# Nanobody mutants against a YlxR family protein

The target, a YlxR family protein from Actinomycetota: MGPERTCIGCRRRTPQAELARISWSDPDGGGQGGLVVGRGGVGRGAWLHPDVGCAEALRPGALARALRRPLTDGQVAALLTAWPPR

The starting nanobody binder, numbered sequentially like the target: QVQLVESGGGSVQAGGSLRLSCAASGYIDSGYTLGWFRQAPGKEREGVAALYVARGSTYYADSVKGRFTVSLDNAKNTVYLQMNSLKPEDTALYYCAATKRLILGPDGFPEYDYWGQGTQVTVSA

Backbone model:
């Protein structure tokens, strides 16, 4: 009976344990701003099935809206290239 | 903890090819992201190629796309950068890098935790 999240790709409610987290690096936490893949990020996050199908189902701008932060084309392309995380 | 040692740099005429090698001293499991960066005199270090070991996928800077190929030989624990159709602007100190944390910067390249000392590539006109 763990928490459920909506996968931002396929939009189905899913137990959180089955999803991977994407978040934004908080400037207050140091370093440059960046798109954090996996656990360890703080603040607002999005959840996505760790499979290529759900990554490819992401709609334009959905991740940026979920994180409330603009993303570059490079960051989006790199995320898709790196997905799924281990 | 992984240690990285680059080799294979040298001088070559424009249009030529080189293959850089990066020997890793630790085990490279599927959790690693591997990459190559370069730094020309007076310029900032820039990303060249990334290899995501888990998926086996690669990501390249636009300036090298189609000319450079990154790969991993797990049996030899060695990362390669095949550089073809070299141009004078490819002249730089090339670094091998690795990380298990995945934080993607604005150019799409990960932040890396482990770095080699670099190998020089010089491309003459």
């Amino acid at each position: 009976m763990g928490p459920e999240r909506t996968c931002i790709g396929c939009r189905r409610r899913t137990p959180q344990a089955e999803l991977a987290r994407i978040s934004w690096s908080d400037p207050d936490g140091g370093g440059q701003g960046g798109l954090v893949v996996g656990r360890g990020g703080v603040g607002r996050g999005a959840w996505l099935h760790p499979d290529v199908g759900c990554a490819e189902a992401l709609r334009p701008g959905a991740l940026a809206r979920a994180l409330r932060r603009p993303l570059t084309d490079g960051q989006v392309a790199a995320l898709l290239t790196a997905w799924p995380p281990r | 903890q992984v240690q990285l040692v680059e080799s294979g740099g040298g001088s070559v005429q424009a249009g030529g090819s080189l293959r850089l090698s990066c020997a890793a001293s630790g085990y490279i499991d599927s959790g690693y992201t591997l990459g190559w960066f370069r730094q020309a005199p007076g310029k900032e270090r820039e990303g060249v190629a990334a290899l995501y070991v888990a998926r086996g996928s690669t990501y390249y800077a636009d300036s090298v796309k189609g000319r450079f190929t990154v790969s991993l030989d797990n049996a030899k624990n060695t990362v390669y950068l095949q550089m073809n159709s070299l141009k004078p602007e490819d002249t730089a100190l090339y670094y091998c890098a690795a990380t298990k944390r995945l934080i993607l910067g604005p150019d799409g390249f990960p932040e890396y935790d482990y770095w080699g000392q670099g190998t020089q590539v010089t491309v003459s006109a």

Every structure and effect described here is computed by a prediction model, not measured.

## The binder's CDR loops

Together, Ser30Gly, Tyr59Phe, Leu102Ile and Gly108Asp in the binder greatly weaken predicted binding. In the parent sequence, the best design so far, Leu102 hydrogen bonds backbone to backbone with target Val37, and Tyr59 rests on target Ala77, Ala78 and Thr81. The mutant has no reliable pose, so no single mutation can be blamed.

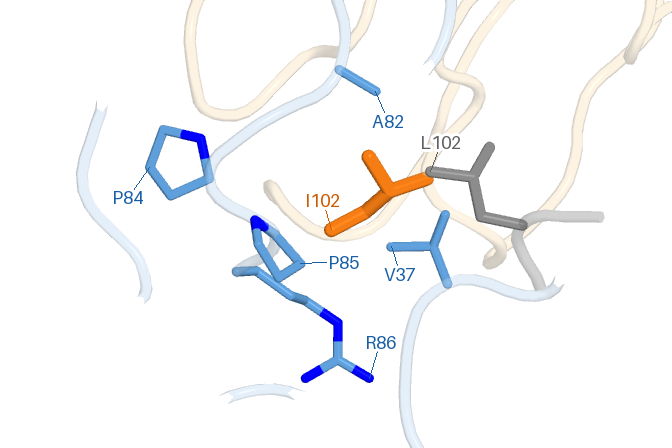
Leu102Ile overlaid on the parent pose near target Val37 and Ala82, with the old side chain gray, the new one orange and target residues blue. Each close-up shows one of several predicted models, with close polar atoms joined by dashes; a bond that most other predictions lack is treated as absent in the text.

Introduced together, Ala54Tyr and Arg101Phe are a predicted improvement. Ala54 only grazes target Arg86, whereas the larger tyrosine lies against Pro84, Pro85 and Arg86, and binder Asp29 gains a salt bridge to Arg86. Position 101 has no steady contact before or after. Aromatic packing on the prolines plausibly helps, though neither mutation is tested alone. Both enter the parent sequence.

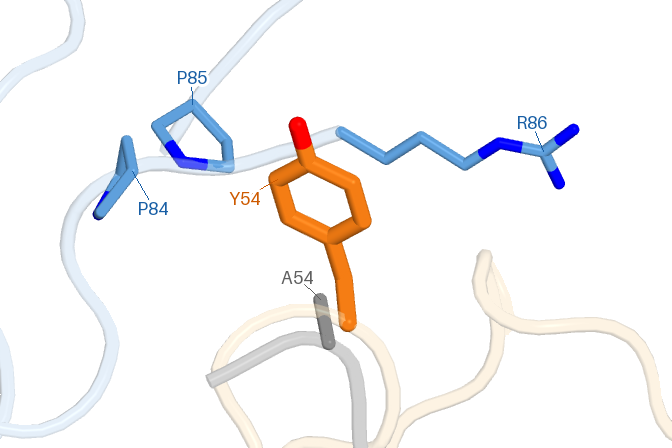
Ala54Tyr beside target Pro84, Pro85 and Arg86.

As for Ser30Lys with Pro106Thr, the binder ends up binding worse in the model. Lysine loses serine's hydrogen bond to target Arg86 and brings a like charge near it. Thr106 keeps a backbone hydrogen bond to target Thr72 but packs there instead of on Gln32. Binder Tyr54 also slips off target Pro84.

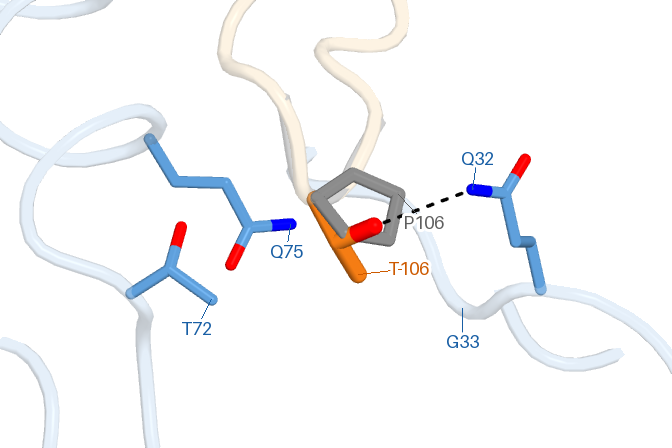
Pro106Thr with target Gln32, Gly33, Thr72 and Gln75.

The CDR3 mutation Glu111Tyr strengthens predicted binding. Glutamate has no lasting contact, while tyrosine hydrogen bonds to the backbone of target Gly33. Its longer reach and its ability to donate a hydrogen bond probably explain the gain. Tyr111 joins the parent sequence.

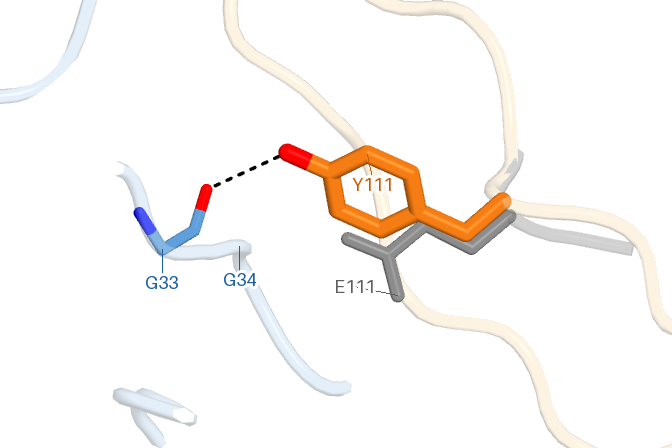
Glu111Tyr beside target Gly33 and Gly34.

## The target's helix and neighboring strand

In combination, Tyr54Asp, Arg55Ile, Tyr59Trp and Leu104Asn are a large predicted setback. The parent's Leu104 sits among target Leu35, Val37, Ala78 and Leu79, a nonpolar patch that should suit asparagine poorly. Isoleucine also cannot supply Arg55's side-chain hydrogen bonds to the target backbone. These remain inferences, since the mutant cannot be placed with confidence.

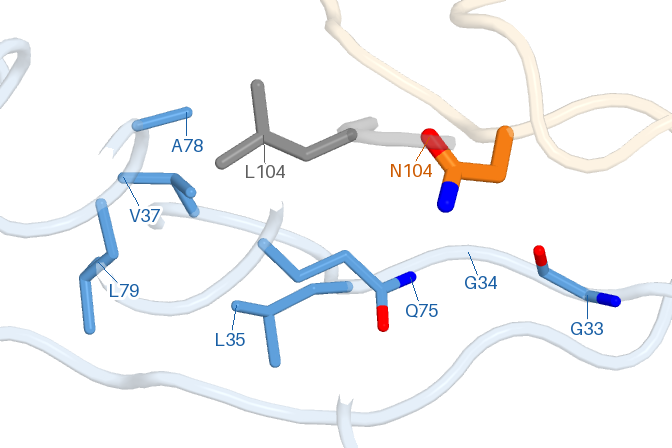
Leu104Asn overlaid on the parent pose among target Leu35, Val37, Ala78 and Leu79.

With Gly56Ser and Ser57Ile, the binder is expected to bind far worse. Ile57 still touches target Thr81 but lacks serine's hydrogen bond to its backbone. Binder Tyr52 and Tyr59 lose packing on target Thr81 and Ala77, respectively. Position 56 has no steady contact either way, though replacing glycine may strain the loop.

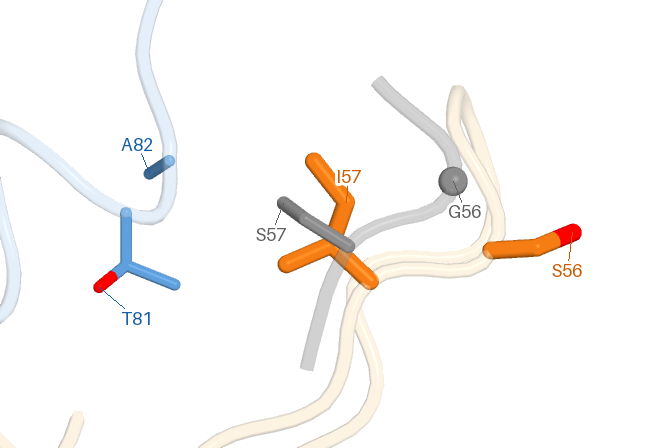
Ser57Ile and Gly56Ser near target Thr81 and Ala82.

The mutations Ser57Asp, Tyr59Glu, Leu104Arg and Tyr111Arg sharply weaken predicted binding, leaving no dependable pose. All introduce charge. Burying arginine in the nonpolar patch occupied by binder Leu104 is likely costly, as may be losing Tyr59's ring from the target helix.

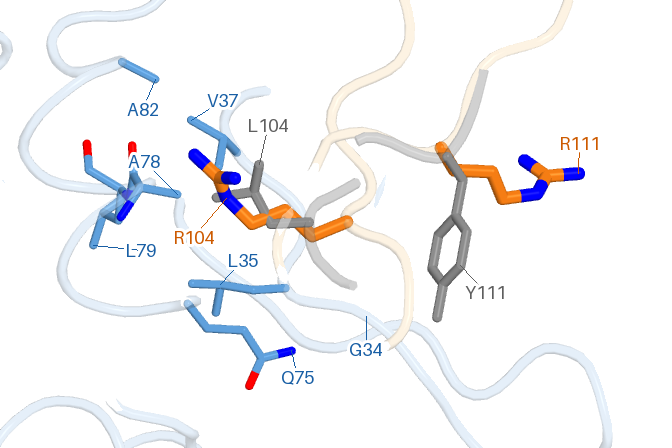
Leu104Arg and Tyr111Arg overlaid on the parent pose, with target Gly34, Leu35, Val37, Ala78 and Leu79.

Introduced as a pair, Ser57Ile and Pro106Val are a major setback for modelled binding. Isoleucine again loses the hydrogen bond to target Thr81. Valine, like threonine earlier, trades packing on target Gln32 for Thr72, and binder Tyr111 loses its bond to target Gly33. Proline's rigid ring may help shape CDR3, but its effect is not isolated.

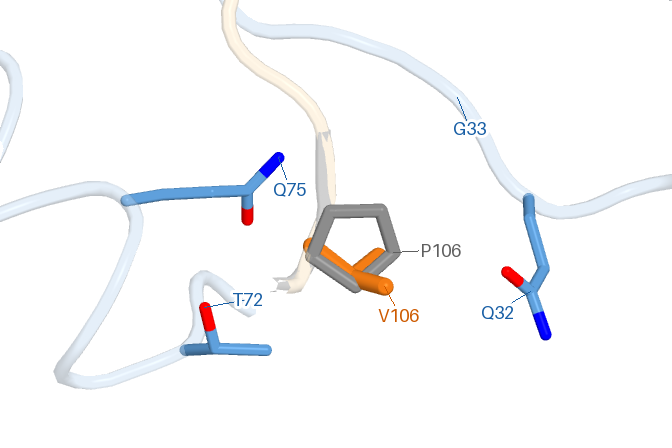
Pro106Val with target Gln32, Gly33, Thr72 and Gln75.

## CDR3 and its supporting contacts

As for Ile103Lys, Gly105Asp, Asp107Ile and Gly108Leu, the binder ends up with far weaker predicted binding and no convincing pose. The parent's Ile103 covers target Gly34 and Val36, an unpromising surface for a charge. The other positions make only glancing contact, but larger residues in place of the glycines could crowd the interface or distort the loop.

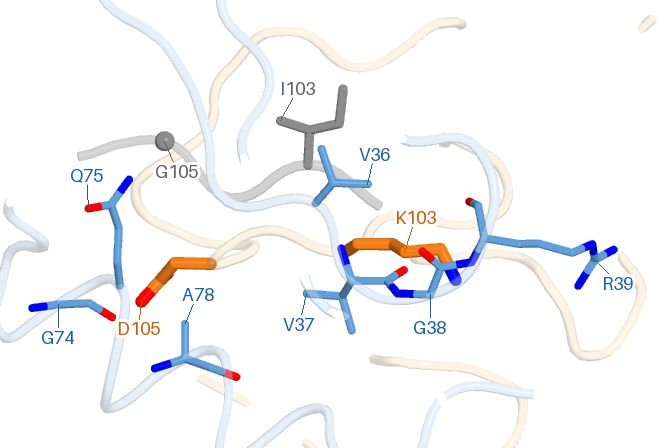
Ile103Lys and Gly105Asp overlaid on the parent pose, with target Val36, Val37, Gly74 and Gln75.

Arg55Ile, Leu102Asp, Gly108Ser and Tyr111Asn in the binder greatly reduce predicted binding. In the parent, Arg55 donates hydrogen bonds to the backbone of target Leu80, Thr81 and Trp83, which isoleucine's side chain cannot do. Aspartate is also a poor match for target Val37. Without a trustworthy pose, the causes cannot be separated.

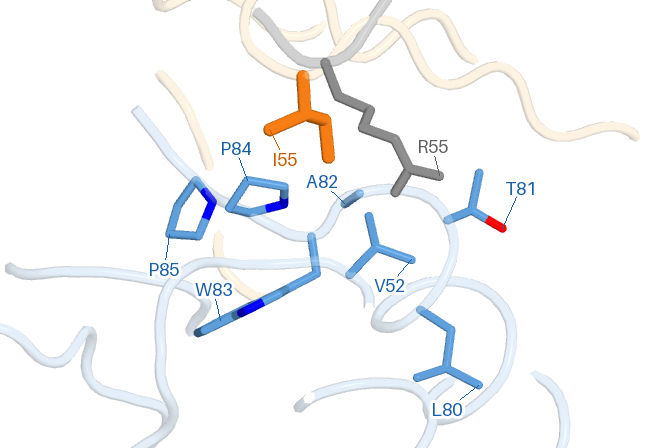
Arg55Ile overlaid on the parent pose near target Leu80, Thr81, Ala82 and Trp83.

Combined, Gly31Glu, Tyr54Arg, Tyr59Trp and Phe101Leu are a severe predicted setback, and the pose becomes uncertain. Arg54 would replace a ring with a positive charge beside target Arg86. Leu101 offers less surface than phenylalanine, which in the current parent packs on target Val36 and Gly40. Either could contribute.

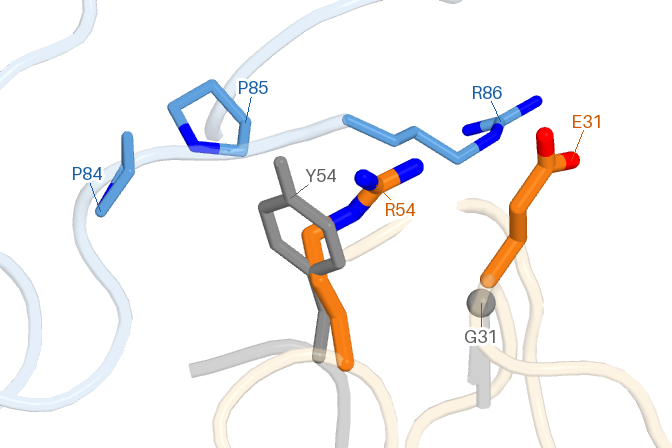
Tyr54Arg and Gly31Glu near target Pro84, Pro85 and Arg86.

With Leu102Tyr alone, the binder is predicted to bind far worse. Leucine packs on target Val37 while their backbones pair, and the mutant yields no reliable pose. Tyrosine retains the same backbone groups, so its side chain is the likely problem: this site seems to need leucine's particular size and shape.

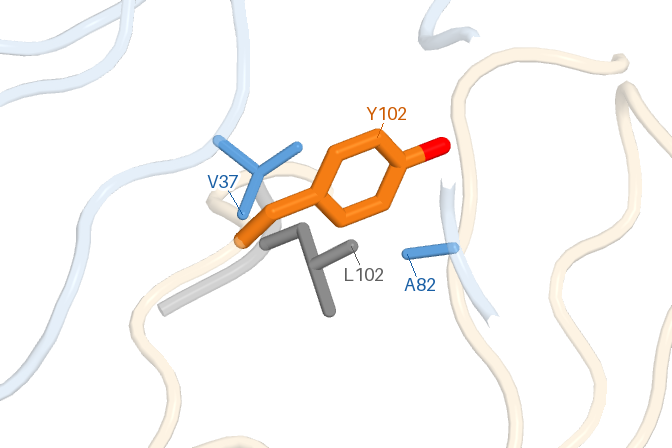
Leu102Tyr beside target Val37 and Ala82.

The mutations Tyr52Leu, Leu102Ser, Ile103Met and Leu104Met strongly weaken modelled binding, again without a settled pose. The parent's Tyr52 packs on target Thr81 and Ala82, and its residues 102 to 104 run along the target strand. The methionines remain nonpolar but are more flexible, while serine gives up most of the side chain facing target Val37.

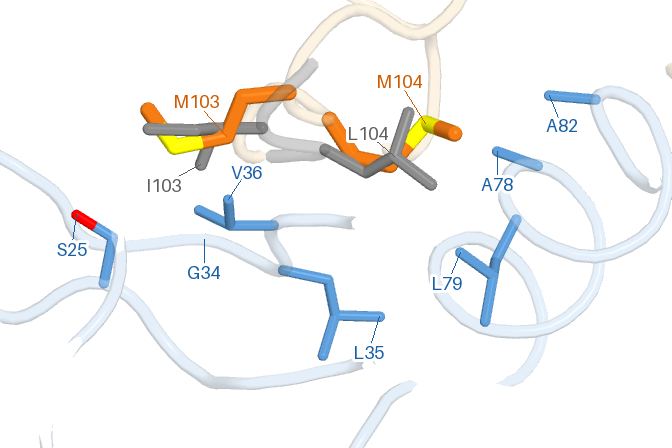
Leu104Met and Ile103Met with target Gly34, Leu35, Val36, Ala78 and Leu79.

## The target's tail and the loops flanking its strand

Introduced together, Arg55Lys and Tyr111Glu are a predicted setback. Lysine keeps the backbone hydrogen bond to target Trp83 but loses those to Leu80 and Thr81, suggesting that arginine's broad guanidinium group offers more than charge. Glu111 undoes the earlier favorable mutation, losing the bond to target Gly33 and merely brushing Gln32.

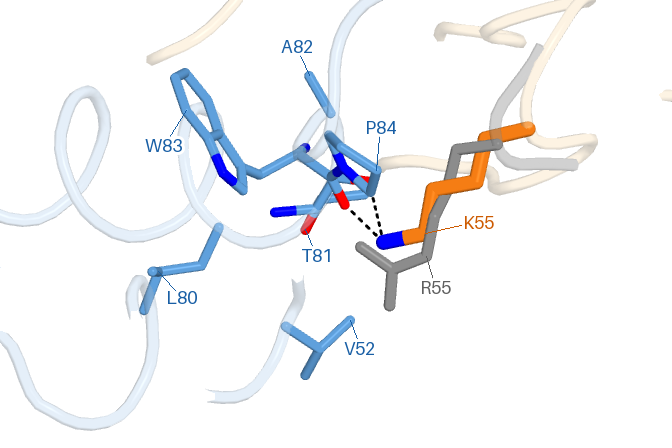
Arg55Lys near target Leu80, Thr81, Trp83 and Pro84.

As for Tyr54Arg, Phe101Glu, Pro106Val and Asp107Asn, the binder ends up binding far worse in the prediction. Glu101 forms a salt bridge with target Arg39 but abandons packing on Val36 and Gly40. Arg54 loses the target prolines, Val106 leaves target Gln32, and binder Asp29 and Ser30 lose their bonds to target Arg86. Position 107 stays marginal. The new salt bridge evidently does not offset the combined changes.

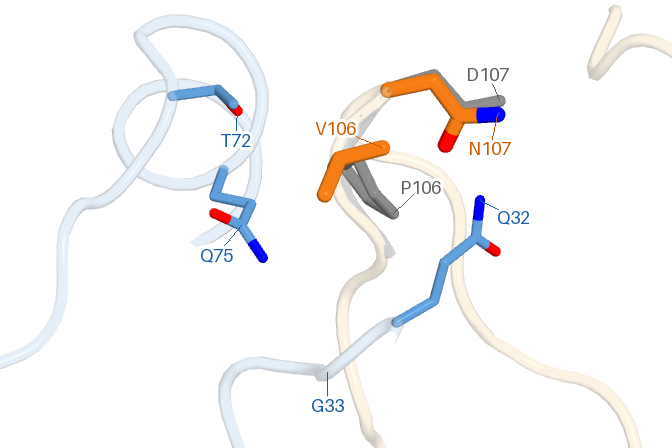
Pro106Val and Asp107Asn with target Gln32, Gly33, Thr72 and Gln75.

Tyr59Phe, Lys100Arg, Gly105Ser and Pro110Glu in the binder strengthen predicted binding. The pose shifts. Glu110 hydrogen bonds to target Ser25 and packs on Pro27, where proline had no steady contact, and Ser105 settles against target Gly33. Phe59 keeps only its contact with target Ala78, and position 100 remains unengaged.

The binder's framework now takes part: Arg45 forms a salt bridge with target Asp28, and Asp62 hydrogen bonds to target Gln32. Binder Tyr52 gains a bond to the backbone of target Arg86, while Asp29's salt bridge and some CDR2 packing disappear. The gain may come from this rearrangement as a whole, and all four mutations enter the parent sequence.

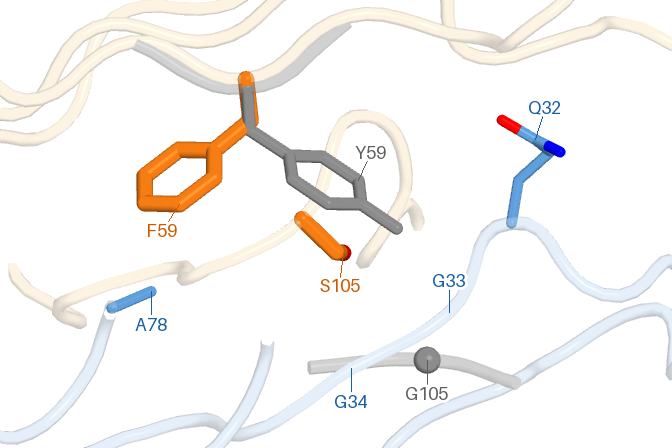
Tyr59Phe and Gly105Ser near target Gln32, Gly33, Gly34 and Ala78, with the old binder overlaid on the new pose.

Introduced into this parent, Leu102Ile, Ile103Asn, Leu104Phe and Ser105Gly are a large predicted setback, with no credible pose. They change the branching against target Val37, put a polar group on Val36, add bulk against Leu35 and Leu79, and remove the side chain touching Gly33. The result is consistent with a close fit along this strand.

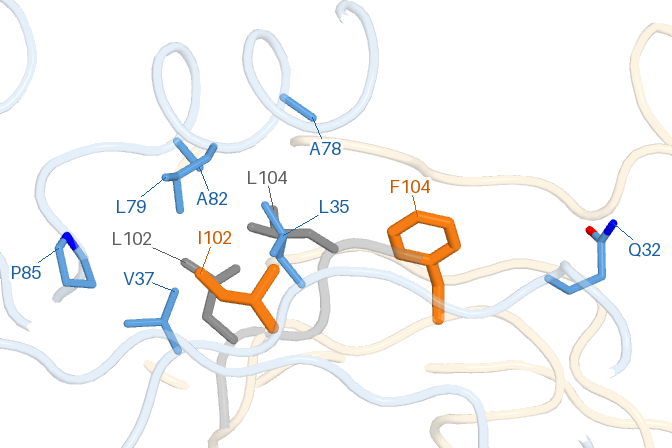
Leu104Phe and Leu102Ile overlaid on the parent pose, with target Leu35, Val37, Ala78 and Leu79.

With Ser30Gly, the binder is expected to bind about as well as before. Serine's hydrogen bond to target Arg86 gives way to a faint contact, so that bond appears dispensable in this pose. The parent sequence keeps serine.

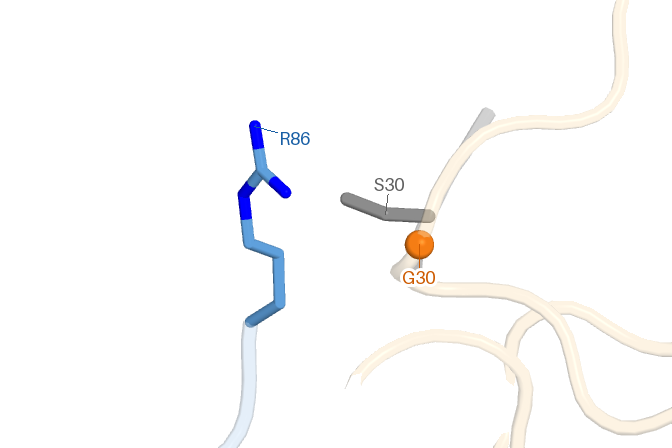
Ser30Gly beside target Arg86.

The CDR2 mutation Ser57Glu leaves predicted binding essentially unchanged. Serine now only skims target Ala82, whereas glutamate packs on Thr81 and Ala82 and hydrogen bonds to the latter's backbone. Binder Leu104 also regains target Ala78. The contacts do not explain the lack of gain, and the mutation is not kept.

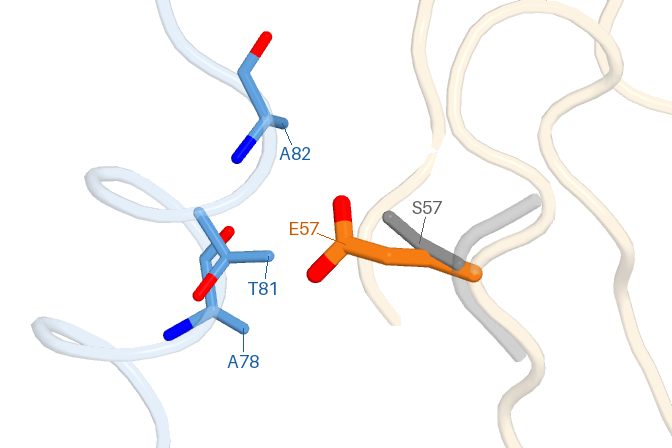
Ser57Glu near target Ala78, Thr81 and Ala82.

## The whole interface

The best design carries Ala54Tyr, Tyr59Phe, Lys100Arg, Arg101Phe, Gly105Ser, Pro110Glu and Glu111Tyr. It has a confidently modelled interface and is predicted to bind far better than the starting nanobody.

Its sequence: QVQLVESGGGSVQAGGSLRLSCAASGYIDSGYTLGWFRQAPGKEREGVAALYVYRGSTFYADSVKGRFTVSLDNAKNTVYLQMNSLKPEDTALYYCAATRFLILSPDGFEYYDYWGQGTQVTVSA

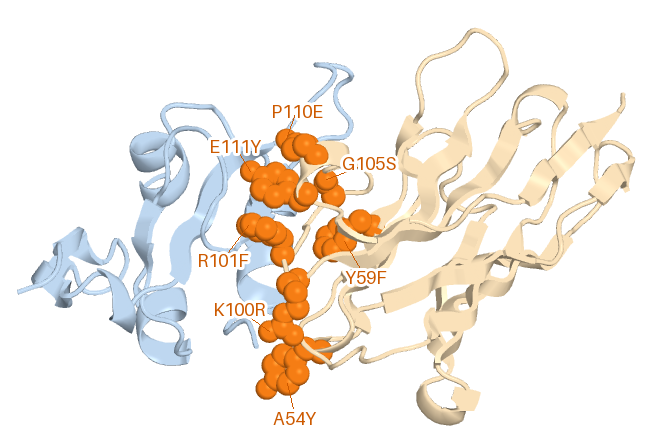
The final complex, with the target pale blue, the binder pale orange and side chains that differ from the start as orange spheres.

The predictions favor a binder that pairs its backbone with target Leu35 and Val37 and covers the surrounding nonpolar surface, here through Leu102, Ile103 and Leu104. Every mutant altering this segment fares far worse, although only Leu102Tyr is tested alone. Aromatic residues suit its flanks: binder Phe101 lies over target Val36 and Gly38 to Gly40, and Tyr111 ends up against target Ser25, Val36 and Gly41.

At the target's helix and tail, the predictions favor rings at binder positions 52, 54 and 59, packing on target Ala82, Arg86 and Ala78, respectively, with arginine at 55 bonding to the target backbone. The target stretch from Ser25 to Gly33 accepts a more polar set of partners: binder Glu110, Arg45 and Asp62, alongside compact Ser105 and Pro106. Binder positions 30 and 57 allow some variation.

The predictions argue against tyrosine at binder position 102 and, less directly, against polar or charged side chains on the nonpolar strand, replacing Arg55 or Pro106, and giving up aromatic packing for a salt bridge.